Shaping a minibinder against the UPF0434 protein KDE46_13155

The target is the UPF0434 protein KDE46_13155 from Chloroflexota, or possibly one domain of it. Its site combines a short helical stretch with loops that carry both hydrophobic and charged side chains.

Target sequence: MSDDLLKILVCPEDKGPLELVDDGKYLLNPRNGYRYPIRDGIPVMLIEEGKKNRTPSIASTNGAGASTEAEKAG

The starting minibinder, 86 residues long: SEFVVVNIIENAPEDTPEEAIEAAGEVVANTKSPSVKEDLLITFVNESFTLLFKLKEKAKKNGDKKLLKKVKKGAKVVKRIVKKLQ

In silico complex, binder last:
Amino acid sequence: MSDDLLKILVCPEDKGPLELVDDGKYLLNPRNGYRYPIRDGIPVMLIEEGKKNRTPSIASTNGAGASTEAEKAG
Amino acid sequence: SEFVVVNIIENAPEDTPEEAIEAAGEVVANTKSPSVKEDLLITFVNESFTLLFKLKEKAKKNGDKKLLKKVKKGAKVVKRIVKKLQ
Repeated sequence: MSDDLLKILVCPEDKGPLELVDDGKYLLNPRNGYRYPIRDGIPVMLIEEGKKNRTPSIASTNGAGASTEAEKAG
Repeated sequence: SEFVVVNIIENAPEDTPEEAIEAAGEVVANTKSPSVKEDLLITFVNESFTLLFKLKEKAKKNGDKKLLKKVKKGAKVVKRIVKKLQ
């Protein structure tokens, strides 16, 4: 995935930026934990697919709502 | 405008996605305003990959290897246009 594309692709839900993660296999929305798979060089830009592949540590219904319990003292 | 780019891609013939992507890319390329062009490029990329995934799923379901090749070609067209305009 080229850096030029990564800068332009946005989450279809909140229109915010995405991060390339999992050795280039997913585009992560760090705000809600959605992960959009990249299959055959084509990112799957569907909210349902992002939700299905959500990162567990961010996948709580309140992405950051656990008042930093999970990141306590780091 | 965003409406023009979305309309081209949403009304793309299912067997020629790469042609619709080229046409939408020309709208972006011909846009003079840098801020408008940037917004159109974002819309173009996200709508194009949404179309390509939809068609890839259909082609896999139907065993349509010709359509799979067109989907791959469309993805290359998206990448080329982004590189040229970004």

Binder helices 3 and 4 face the target's helical D4, L5 and I8, its loop from L9 to P12, and its loop from R39 to L46. All structures and binding changes here are computational predictions, not observations. Each design is made from the best one so far, called the parent, and compared with it.

Design 1. Q: Is L52M an upgrade? A: No, more of a sidegrade in predicted binding. On binder helix 3, leucine and methionine both rest against target I42, so these similarly sized hydrophobic side chains appear to do the same job. The parent keeps L52.

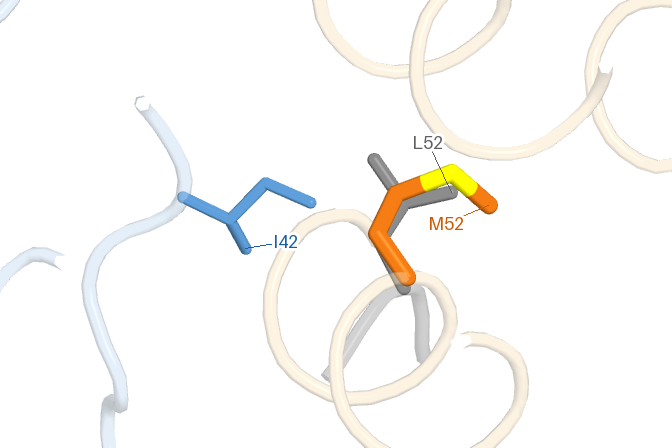
L52M beside target I42, with the old side chain gray, the new one orange and the target's residues blue. These views use one predicted model apiece and draw its polar contacts as dashes; the text goes by what most predictions agree on, which may be fewer bonds.

Design 2. Q: Which better describes the F49W variant: a stronger binder than the parent, or a weaker one? A: A far weaker one, as modelled. Binder F49, on helix 3, nestles among target L5, L9, I42 and P43. With tryptophan, the binder cannot be placed reliably, perhaps because the larger ring does not fit. F49 stays.

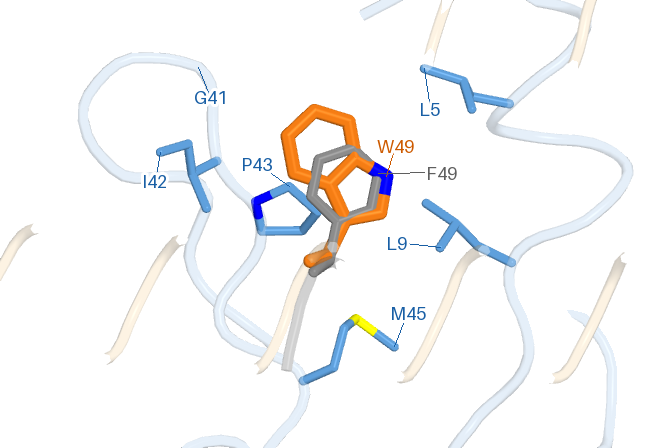
F49W among target L5, L9, I42 and P43.

Design 3. Q: Any binding penalty from the binder replacement I42K? A: None; it's a predicted bonus. The isoleucine on helix 3 meets target V10, whereas lysine lies against both I8 and V10. Lysine has a long hydrocarbon stem beneath its charge, which may let it span the two. This design becomes the parent.

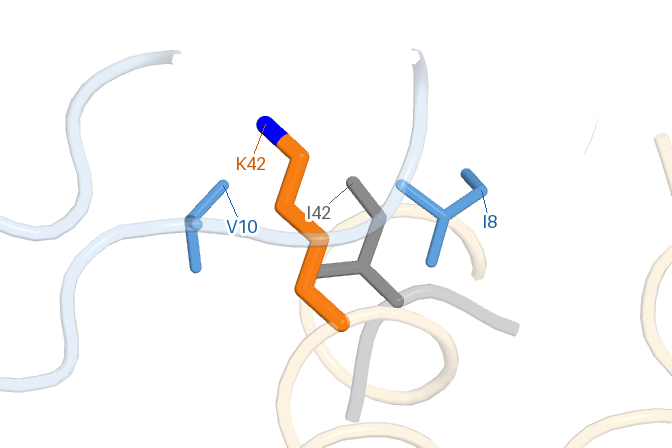
Binder I42K with target I8 and V10.

Design 4. Q: Does K42V reduce the binder's affinity for the target? A: Yes, it reduces the computed affinity. Valine keeps target I8 but loses V10, probably for lack of reach. Binder V82 gains a contact with target I8, which does not make up the difference. K42 stays.

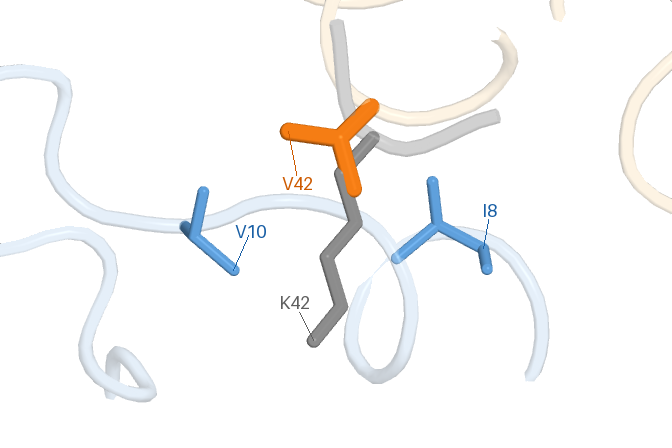
K42V with target I8 and V10.

Design 5. Q: Is the L41I variant worse at binding than the parent? A: Yes, it is predicted to be worse. Both isomers touch target I8 from helix 3, and binder K56 and V82 even gain packing against target D40 and I8, respectively. The contacts leave the loss unexplained, and L41 remains.

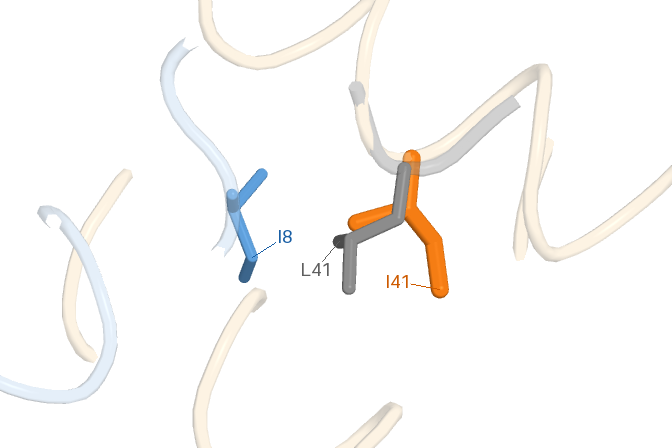
L41I beside target I8.

Design 6. Q: Is binding better after K56L, or not? A: Better, yes, by prediction. Binder K56, on helix 3, makes a salt bridge with target D40 and a hydrogen bond to the backbone of R39. Leucine trades these for packing against target D40 and I42. Polar bonds compete with water, so covering hydrophobic surface may be worth more here. L56 is carried forward.

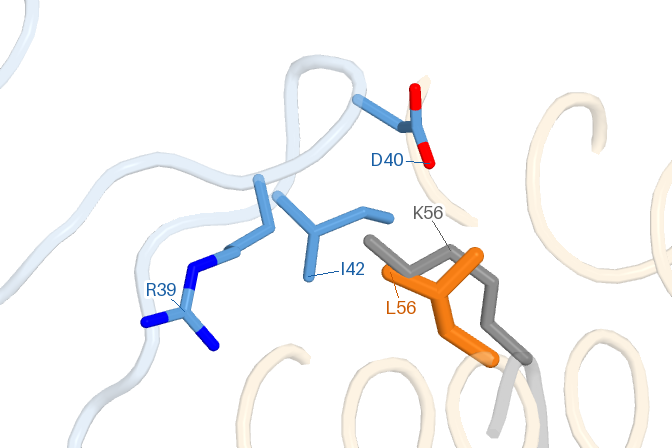
K56L near target R39, D40 and I42.

Design 7. Q: Is E38L together with V45A an upgrade? A: Yes, a predicted upgrade. Both sit on binder helix 3. E38 has no lasting target contact, while L38 grazes target I8. V45 presses against target I8 and L9, which A45 only brushes, and binder V82 gains contact with I8. The smaller alanine may let the helices settle differently, but neither replacement can be credited alone. Both enter the parent.

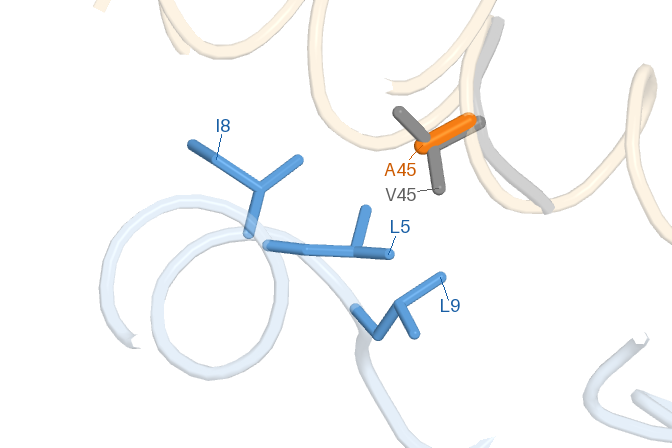
V45A with target L5, I8 and L9.

Design 8. Q: Is the K42L variant a stronger binder than the parent, or a weaker one? A: A much weaker one, as computed. Leucine meets target I8 and V10 just as lysine does, so reach alone cannot explain the preference. Since lysine also beats isoleucine and valine, its charge or flexibility may matter. K42 stays.

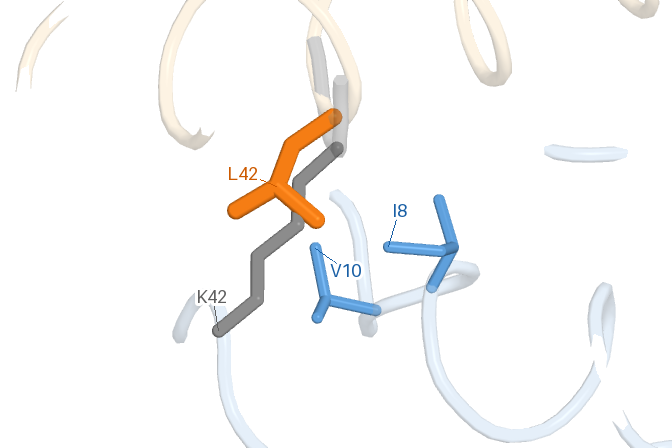
K42L with target I8 and V10.

Design 9. Q: Any binding penalty from F53N? A: Yes, a large predicted penalty. The ring of binder F53, on helix 3, covers target V44 and L46. Small, polar asparagine reaches only V44, probably leaving this hydrophobic patch poorly covered. The parent keeps F53.

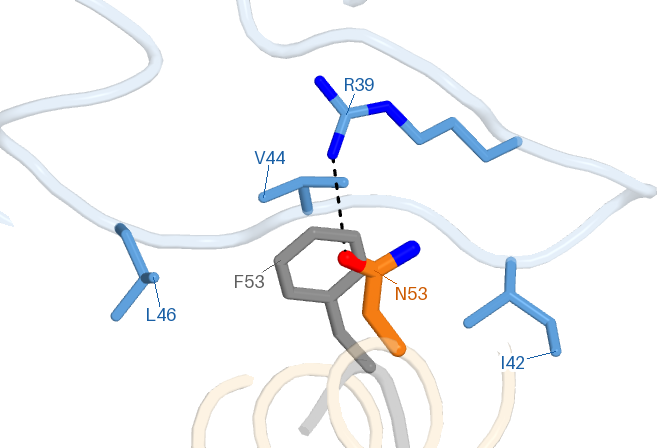
F53N near target R39, I42, V44 and L46.

Design 10. Q: Does N46F reduce the binder's affinity? A: Yes, the modelled affinity falls. Binder N46, on helix 3, hydrogen-bonds to the backbone of target V10. Phenylalanine instead leans on target P12 and M45, and binder T50 loses its hydrogen bond to the M45 backbone. The bulky ring may disturb the local fit. N46 remains.

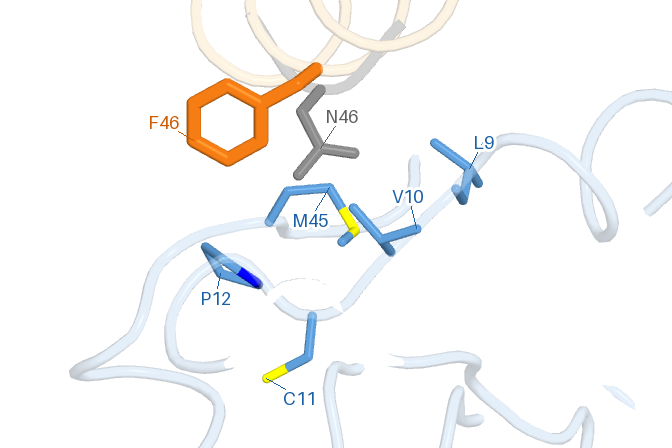
N46F near target V10, P12 and M45.

Design 11. Q: Is the K83Y variant worse at binding than the parent? A: Yes, far worse in the prediction. Binder K83, on helix 4, only skims target D4, yet the tyrosine variant has no dependable bound arrangement. Lost positive charge or added ring bulk could matter, though so light a contact hardly explains so large a drop. K83 stays.

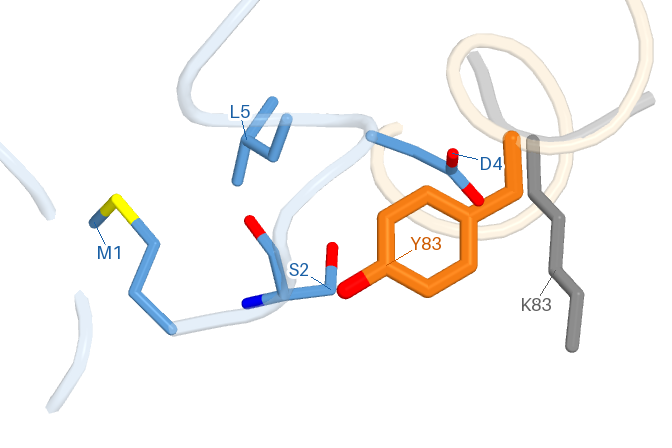
K83Y laid onto the earlier design's pose, near target M1, S2, D4 and L5.

Design 12. Q: Is binding better after V82F plus Q86P, or not? A: Not better; it is expected to be much worse. Binder V82, on helix 4, sits against target D4, L5 and I8. The terminal Q86 touches D4 and I8 and hydrogen-bonds to the D4 backbone. Where the variant sits is uncertain. Phenylalanine may crowd the target helix, and proline cannot donate a hydrogen bond, but their effects cannot be separated. Neither is kept.

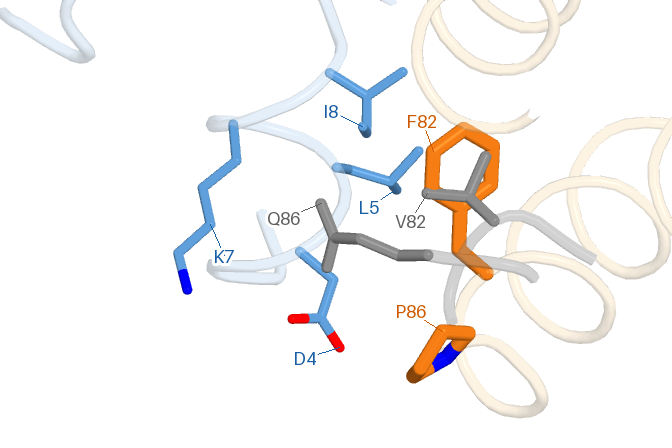
V82F and Q86P with target D4, L5, K7 and I8.

Design 13. Q: Is T50I an upgrade? A: Yes, an upgrade in computed binding. On helix 3, threonine's hydrogen bond to the backbone of target M45 gives way to isoleucine's packing against target M45 and L46. These nonpolar residues seem to prefer a nonpolar partner. This design becomes the parent.

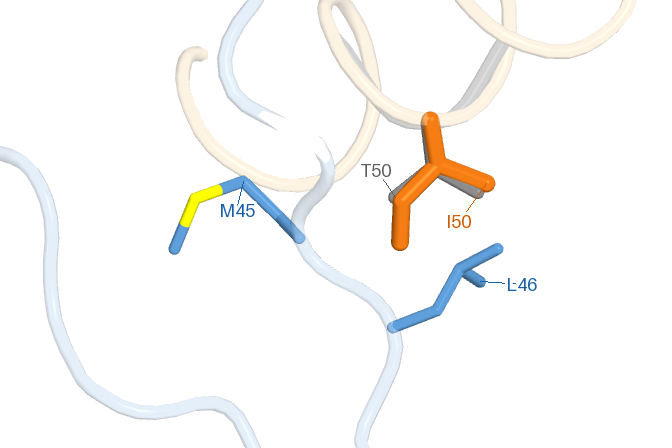
T50I with target M45 and L46.

Design 14. Q: Which better describes the N46V variant: stronger than the parent, or weaker? A: Neither; it is predicted to bind equivalently. Valine gives up the hydrogen bond to target V10 and lightly touches L9, V10, P12 and M45. That bond therefore looks dispensable in this parent, suggesting that phenylalanine's earlier trouble comes from its size. N46 stays.

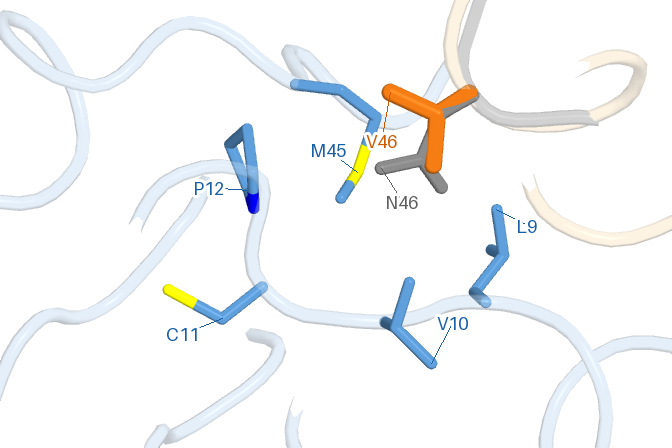
N46V near target L9, V10, P12 and M45.

Design 15. Q: Any binding penalty from I50V? A: None is predicted, and no bonus either. Valine still meets target M45 and L46. It resembles threonine in shape but lacks the hydroxyl, so nonpolar character seems to count for more than length here. The parent keeps I50.

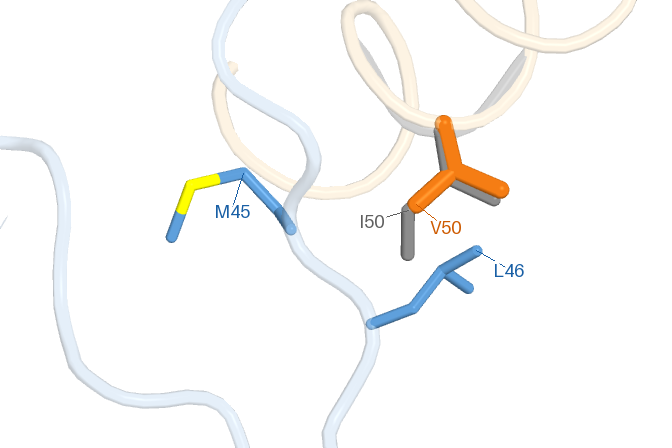
I50V with target M45 and L46.

Design 16. Q: Does K83R reduce the binder's affinity? A: No, it leaves the predicted affinity about as it is. Arginine, like lysine, makes only glancing contact with target D4. Both are flexible and positive, which may be what tyrosine lacks. K83 stays.

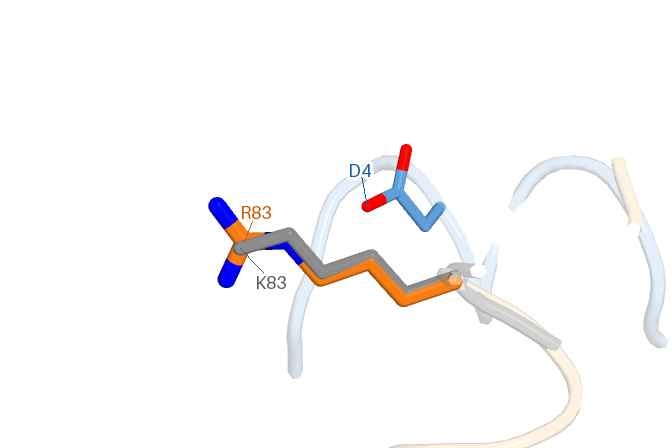
K83R beside target D4.

The best overall is design 13, which carries E38L, I42K, V45A, T50I and K56L. It is predicted to bind far better than the start, with a confidently modelled interface.

Its sequence: SEFVVVNIIENAPEDTPEEAIEAAGEVVANTKSPSVKLDLLKTFANESFILLFKLLEKAKKNGDKKLLKKVKKGAKVVKRIVKKLQ

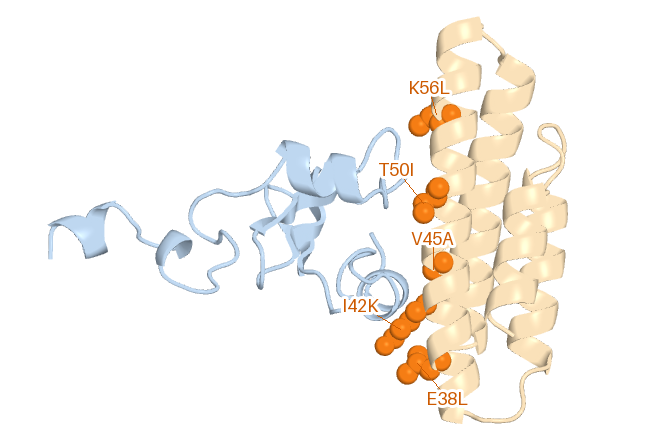
The whole final complex, target pale blue and binder pale orange, with side chains that differ from the start as orange spheres.

So what does this target want? The predictions favor a largely hydrophobic face on binder helix 3. That means phenylalanine at 49 against target L5, L9 and P43, phenylalanine at 53 over V44 and L46, and isoleucine or valine at 50 against M45 and L46. Target I42 is well served by leucine or methionine at binder position 52 and leucine at 56. Near target I8, they favor binder L41 and K42, along with L38 and A45 as a pair. Against the target helix, they favor keeping binder V82 and Q86, with lysine or arginine at 83. Binder position 46 accepts asparagine or valine.

The predictions disfavor tryptophan at 49, phenylalanine at 46, tyrosine at 83, and V82F combined with Q86P. They also count against asparagine at 53, isoleucine at 41, and isoleucine, valine or leucine at 42. Added hydrophobicity appears to help only where the side chain's size and shape suit its place.